Designing a minibinder against the phosphatase YwlE

Our target is the low molecular weight protein-tyrosine-phosphatase YwlE from Eubacteriales: MEQIIFICTGNTCRSPMAEGLFRAHNGEEKTGLTAASAGLYTENGLPASANAVAAAGERGADISAHRSQQLTAEMAENAKYLVCMTGSHYDRLCELFPDCADKIFTLLPEDISDPFGGDLATYRRSAAEIDKGVQAVIKNLSR

Our starting design is a 90-residue minibinder: MLSEEEQRRLIEETFRLLREYAPEIRERLRLFNPGQRNSAILKLKDGSTGYAFIYLSEDDSIVVRRIIVRDREGNEIARVDGLNYEIPPQ

Folding the sequences together gives this model.
Amino acid sequence: MEQIIFICTGNTCRSPMAEGLFRAHNGEEKTGLTAASAGLYTENGLPASANAVAAAGERGADISAHRSQQLTAEMAENAKYLVCMTGSHYDRLCELFPDCADKIFTLLPEDISDPFGGDLATYRRSAAEIDKGVQAVIKNLSR
Amino acid sequence: MLSEEEQRRLIEETFRLLREYAPEIRERLRLFNPGQRNSAILKLKDGSTGYAFIYLSEDDSIVVRRIIVRDREGNEIARVDGLNYEIPPQ
Repeated sequence: MEQIIFICTGNTCRSPMAEGLFRAHNGEEKTGLTAASAGLYTENGLPASANAVAAAGERGADISAHRSQQLTAEMAENAKYLVCMTGSHYDRLCELFPDCADKIFTLLPEDISDPFGGDLATYRRSAAEIDKGVQAVIKNLSR
Repeated sequence: MLSEEEQRRLIEETFRLLREYAPEIRERLRLFNPGQRNSAILKLKDGSTGYAFIYLSEDDSIVVRRIIVRDREGNEIARVDGLNYEIPPQ
């Protein structure tokens, strides 16, 4: 099964919401890809932030069981697509995994706002941006 | 260290290959939305690798923002930044 992996820095805020929203829109069935998420710089096993769980939950995505993971070279090599949240993430991924560069994409043309340290309203804004990008990705990959 | 002329030759070869493979690259970029960043990986004749940093415009043009060339060991041996070079569909 080929994977689509959503990437942010810590894998506790933006990328878990992207993974959850991809599943909530039946993205795995529609695209034939298995969704996952990972972080560029994190620890394994951290939960998604409470506000990420709440904001994703409001959009139908249950990410309460999410545990963070560090992106490894093996994961990047085996993935079909790596989809990151910002241009900064994009540059770092291409630097770290240059042989994967052609399967690395940003989720939207614009950076997904970083909700870290913000209230629920801040996370809702990021979730809305992510949801827009995730729905577009599902539509394009389903054709 | 490569001379300026040698660096320019590698950059030009990367552009030529990018234009040659533009139809396939454009099809990949269409799997996502206009403006989303991606890269093309292009194998040069001397065994080095050209990396073109690109996105698809609203008019379906491939827009090139940067080219980096790396040798077989992964060392950067040529670069051009700050591009806004368009490869239109044809």

Every structure and binding effect here is predicted by computation, not measured.

The site centres on the target's strand I104 to T106, whose backbone forms hydrogen bonds with binder residues 36 to 38. On one side, the binder's sheet covers target Y90, C94, P98 and A101, bordered by the acidic D91, D99 and D102. On the other, a binder loop reaches the target's hydrophobic Y81, F105 and L141.

Binder R28 touches target D102 and hydrogen-bonds to its backbone, while F53 rests against target Y90 and C94. Does the R28K, F53H variant bind less well than the start? No, it is predicted to bind better, and becomes the running best. Lysine keeps the hydrogen bond and histidine the packing, though binder S39 loses its backbone bond to Y90. A smaller, more polar ring may suit this spot, but neither change is tested alone.

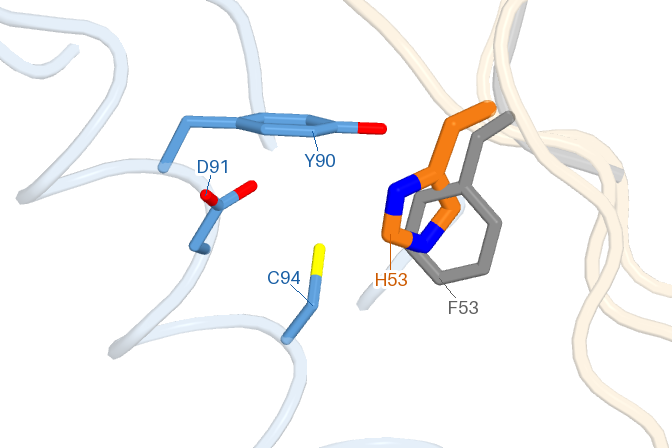
F53H beside target Y90, D91 and C94, with the old side chain gray, the new one orange and target residues blue. Each close-up shows one of several predicted models, with close polar atoms joined by dashes; the text counts only contacts that most of the models share.

Binder F32 lies against target Y81, F105, V137 and L141, and N38 bonds to the backbone of target D102 and I104. Is F32L with N38T enhancing, neutral or detrimental? Neutral, by prediction, so neither is kept. Leucine touches only F105, threonine keeps the I104 bond but not the D102 bond, and binder R37 gains a salt bridge to target D111. Gains and losses may cancel.

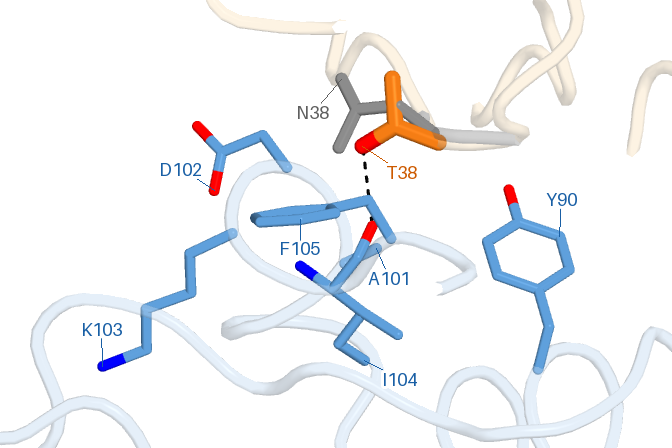
N38T among target Y90, D102, I104 and F105.

Now pair the same N38T with E5R, at a helix position with no steady target contact. How would you characterise the effect? Predicted binding is about the same, and the running best stands. R5 finds no lasting partner either. Binder K28 and R37 gain salt bridges to target D102 and D111, so extra contacts alone need not mean improvement.

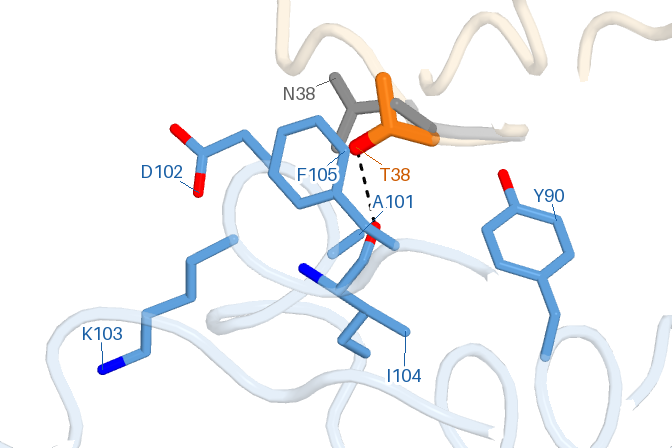
N38T with target Y90 and A101 through F105.

Binder S39 hydrogen-bonds to target Y90 and touches A101. Does a variant combining S39A with N38T lose affinity? No, it gains predicted affinity, and both changes enter the running best. Alanine sits against A101 and bonds to Y90 through its backbone. The K28 and R37 salt bridges appear again, and R37 also reaches the backbone of target P109. Since N38T made little difference in its other pairings, removing the serine hydroxyl may help the strand settle, alone or together with threonine.

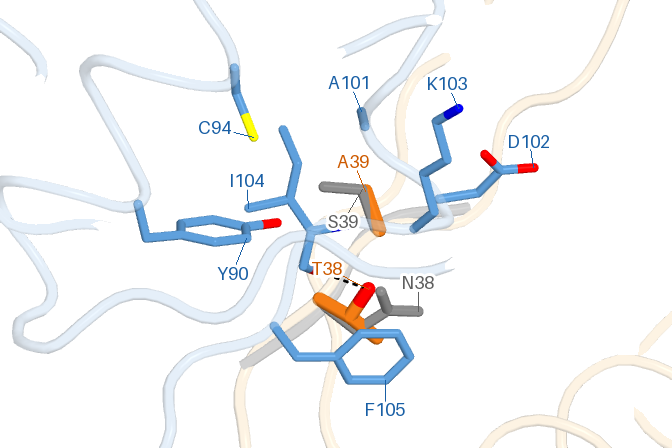
N38T and S39A near target Y90, A101, I104 and F105.

Binder Q36 bonds to the backbone of target T106 and L107. Suppose we swap in Q36R, along with A39M against target A101. Is that an upgrade? No, a large predicted downgrade, with no reliable bound arrangement. Methionine may crowd the strand, or arginine may disrupt the backbone bonds.

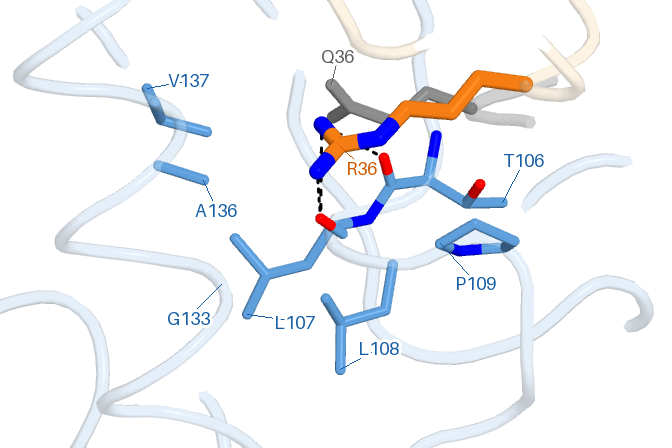
Q36R near target T106, L107, L108 and P109.

Binder P34 only grazes target P109, while T38 bonds to target I104 and touches F105. Does the P34M, T38M variant bind less well than the running best? Yes, less well in the model. M34 reaches target A136, but M38 gives up the I104 bond, and neighbouring bonds to target T106, P109 and N140 disappear. Added hydrophobic contact apparently cannot repay those losses.

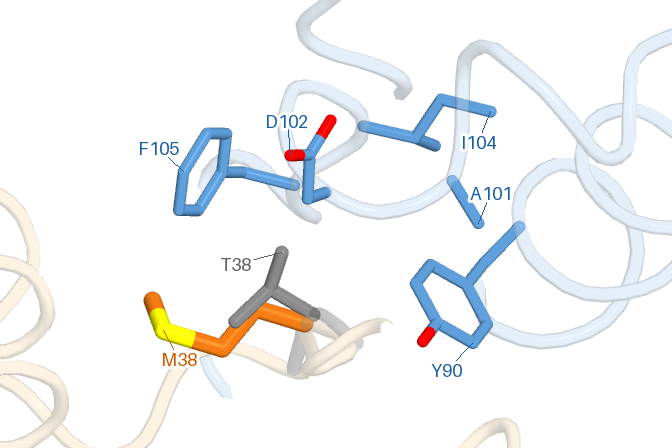
T38M beside target Y90, I104 and F105.

T38L and A39W replace the binder residues facing target I104, F105 and A101. Enhancing, neutral or detrimental? Strongly detrimental, the prediction says, and the binder cannot be placed with confidence. Leucine lacks threonine's hydroxyl, and tryptophan probably needs more room than this site offers.

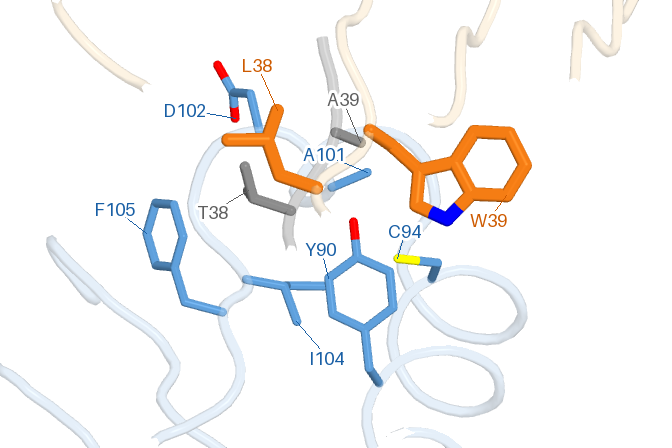
T38L and A39W with target Y90, C94, A101 and F105.

Binder L18 has no steady target contact, while F32 touches target Y81, F105 and L141 and bonds through its backbone to N140. What is the effect of L18A with F32L? Neutral: predicted binding is essentially unaltered, and the running best stays. Leucine again retains only F105, but binder L31 picks up a bond to N140 and binder R70 meets target P98, perhaps compensating.

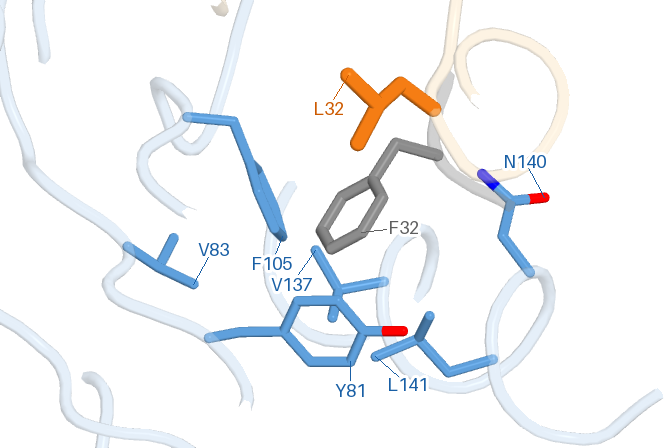
F32L among target Y81, F105, N140 and L141.

Take F32S at that same hydrophobic patch, with A39E facing target A101. Does this variant lose affinity? Yes, the predicted loss is large, and no dependable complex emerges. Serine would leave the patch poorly covered, while glutamate would bring bulk and negative charge near target D102.

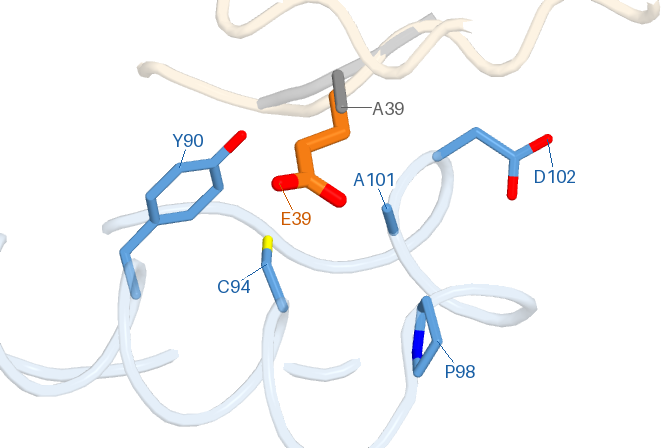
A39E, laid onto the earlier design's pose, near target Y90, A101 and D102.

Binder R37 pairs backbone to backbone with target T106 and extends to P109 and D111. Would R37T, again with A39E beside target A101, be an upgrade? No, a steep downgrade in predicted binding, without a trustworthy placement. Threonine cannot form the salt bridge, though the glutamate could be enough to explain the result.

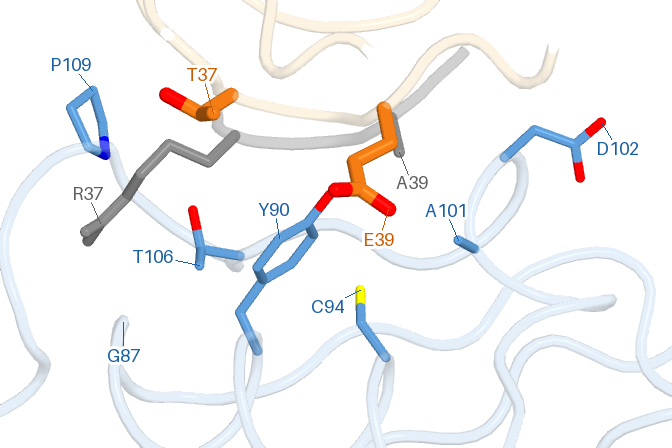
R37T and A39E with target Y90, A101, T106 and P109.

Binder K28 pairs with target D102, next to where A39 meets target A101. Does the K28N, A39V variant bind less well? Yes, far less well by prediction, and its position on the target is uncertain. Asparagine removes the charge, and even valine may be too broad at 39. We cannot separate the two effects.

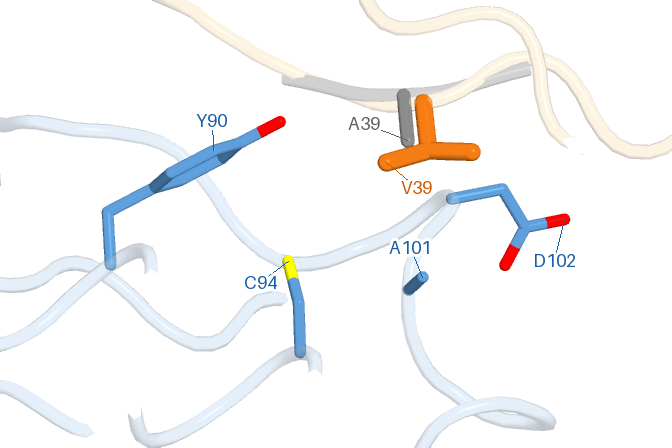
A39V beside target Y90, C94, A101 and D102.

Binder H53 now hydrogen-bonds to target Y90 as well as touching it and C94. How would you classify H53D with T38N, which restores asparagine opposite target I104? Strongly detrimental to predicted affinity. N38 regains its bond to target D102, but D53 loses the ring's contacts and sits near the like-charged target D91. Binder R37 switches from D111 to D91, and the K28 salt bridge goes. Since earlier designs tolerate N38, aspartate is the likelier cause.

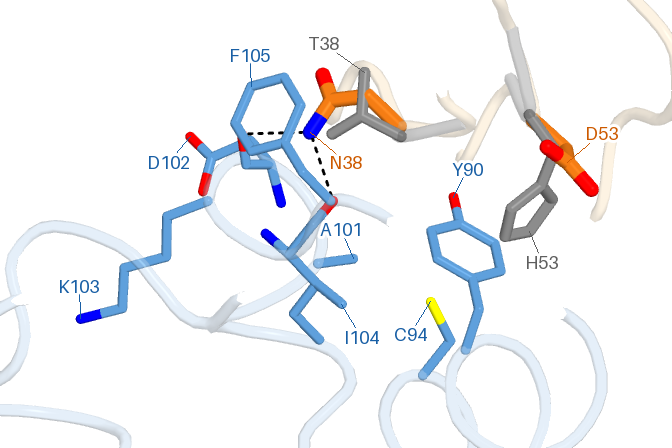
T38N and H53D with target Y90, C94, D102 and I104.

F32I replaces the binder's ring against target Y81, F105 and L141, and A39K its methyl against target A101. What happens to binding? It is predicted to suffer greatly, with no convincing bound structure. Lysine might seem suited to the acidic neighbours, but variants with either charge at 39 fare badly, which suggests size is the problem. Isoleucine may contribute too.

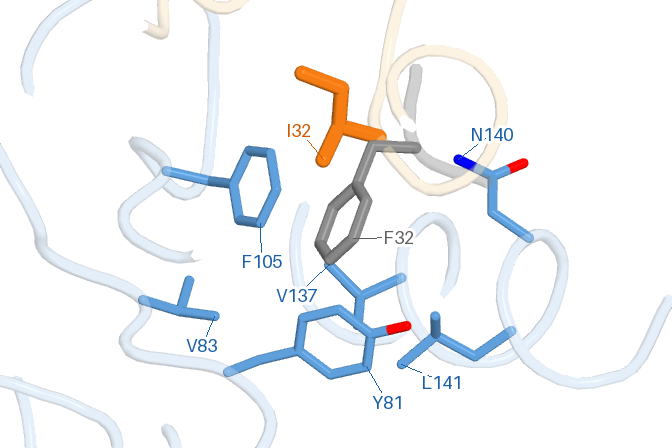
F32I among target Y81, F105, V137 and L141.

Binder Y51 covers target P98 and A101, while R70 just brushes target C94, E95 and P98. Does the Y51V, R70H variant lose affinity? Yes, predicted affinity falls. Histidine settles against P98, but valine scarcely reaches either of tyrosine's partners, and binder F32 loses target N140 and L141. Valine is probably too short to replace the ring.

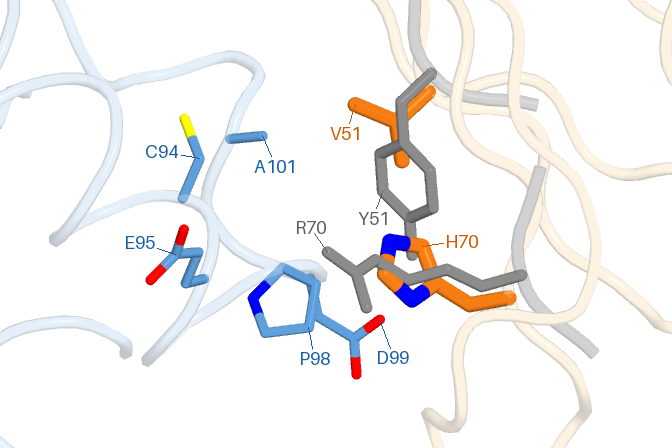
Y51V and R70H near target C94, E95, P98 and A101.

Suppose we use Y51F over target P98 and A101, with F32D at the patch around target F105. An upgrade? No, a large computed downgrade, leaving no reliable contacts to inspect. Y51F removes only a hydroxyl, so suspicion falls mainly on placing a charged aspartate against a hydrophobic surface.

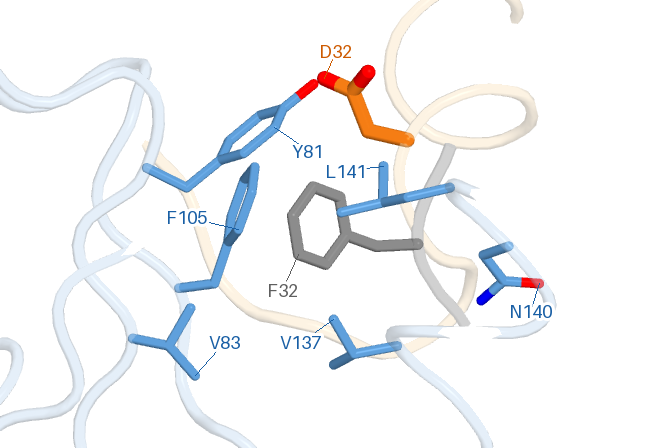
F32D beside target Y81, F105, V137 and L141.

Binder I41 lies across target D99, A101 and D102, beside Y51 on target P98. Does the I41N, Y51R variant bind less well? Yes, far less well in the prediction. N41 bonds to the backbone of P98, and R51 to that of target C94 while still touching A101. But isoleucine's packing and the K28 salt bridge are gone. This surface seems to prefer nonpolar cover to new hydrogen bonds.

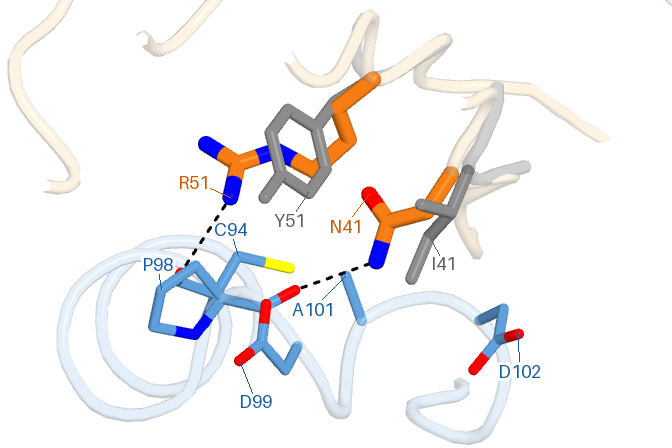
I41N and Y51R with target C94, P98, D99 and A101.

Return to binder R37, which reaches target D111, and A39, against target A101. Is R37T with A39M enhancing, neutral or detrimental? Severely detrimental, as modelled, with no credible docking. Every variant with something larger than serine at 39 has behaved this way, which points to crowding, although each carries a second change.

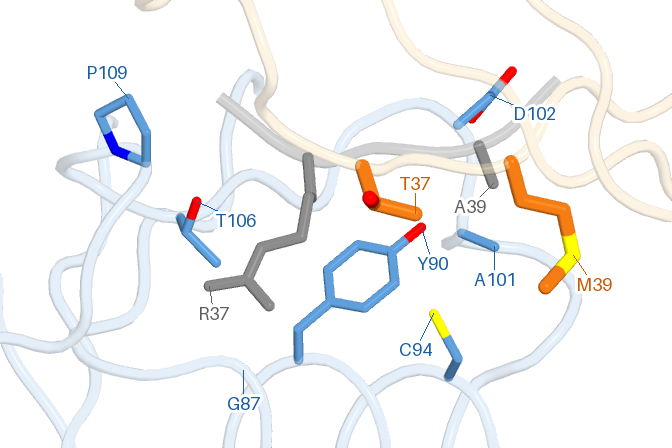
R37T and A39M near target Y90, A101, T106 and P109.

Binder L31 lightly touches target Y81, N140 and L141. How would you characterise L31Y together with R37E, which reverses the charge facing target D111? Very unfavourable: predicted binding drops sharply. Tyrosine remains peripheral. Glutamate keeps the backbone bonds to target T106 and touches Y90, but loses P109 and D111, and the K28 salt bridge also goes. An acid probably suits these acidic surroundings poorly.

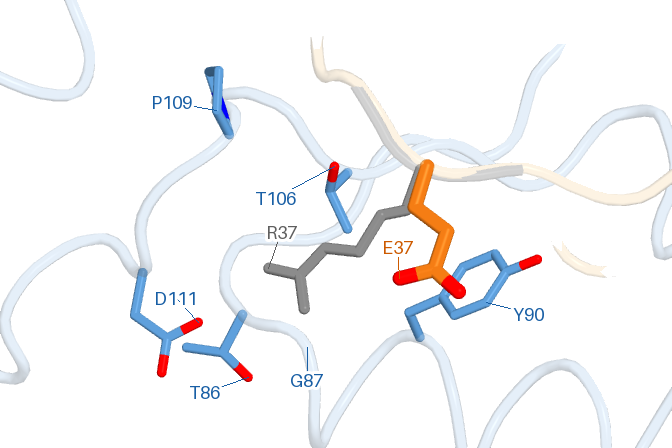
R37E with target Y90, T106, P109 and D111.

R37V puts an uncharged residue in place of that same arginine, and T38S trims the threonine bonded to target I104. Is affinity lost? Yes, a great deal, by prediction. Serine preserves threonine's contacts. Valine keeps the bonds to target T106 and touches Y90, but misses P109 and D111, while binder F32 and Y51 also shed contacts. Backbone pairing seems insufficient without arginine's reach and charge, though T38S may share the blame.

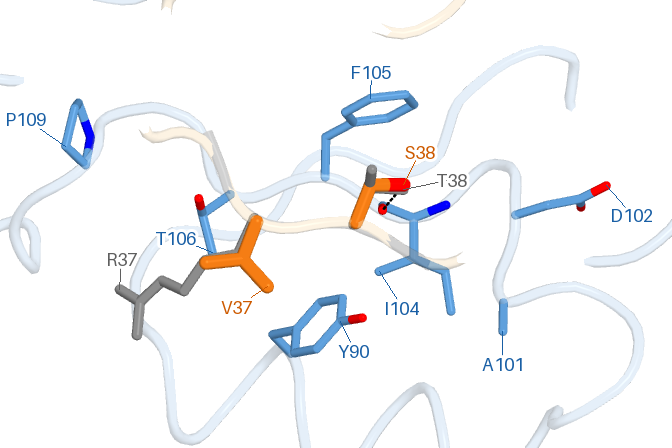
R37V and T38S beside target Y90, I104, F105 and T106.

The best design overall carries R28K, F53H, N38T and S39A, and is predicted to bind far better than the start: MLSEEEQRRLIEETFRLLREYAPEIREKLRLFNPGQRTAAILKLKDGSTGYAHIYLSEDDSIVVRRIIVRDREGNEIARVDGLNYEIPPQ

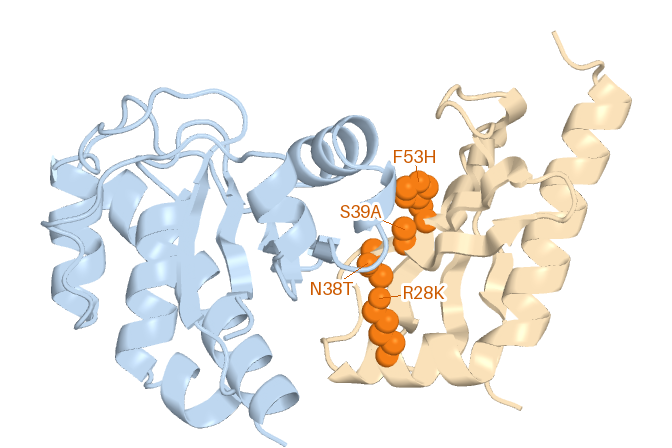
The final complex, with the target pale blue, the binder pale orange and side chains that differ from the start as orange spheres.

So what does this target want? The predictions favour a binder that lies close along its exposed strand, with Q36, R37 and a small polar residue such as T38 bonding to the target backbone, and alanine at 39. They favour positive side chains facing the acids: binder K28 at target D102, R37 at D111 and the unvaried R66 at D91. Around these, they favour nonpolar I41 and aromatic Y51 over target P98 to A101, histidine at 53 against target Y90, and a hydrophobic residue at 32 on target F105, where leucine appears tolerated in place of phenylalanine.

Since the changes came in pairs, these preferences remain inferences. With that caution, the predictions argue against bulk at binder positions 38 and 39, acids at 32, 37 or 53, removing the arginine at 37, and trading the packing at 41 and 51 for polar contacts.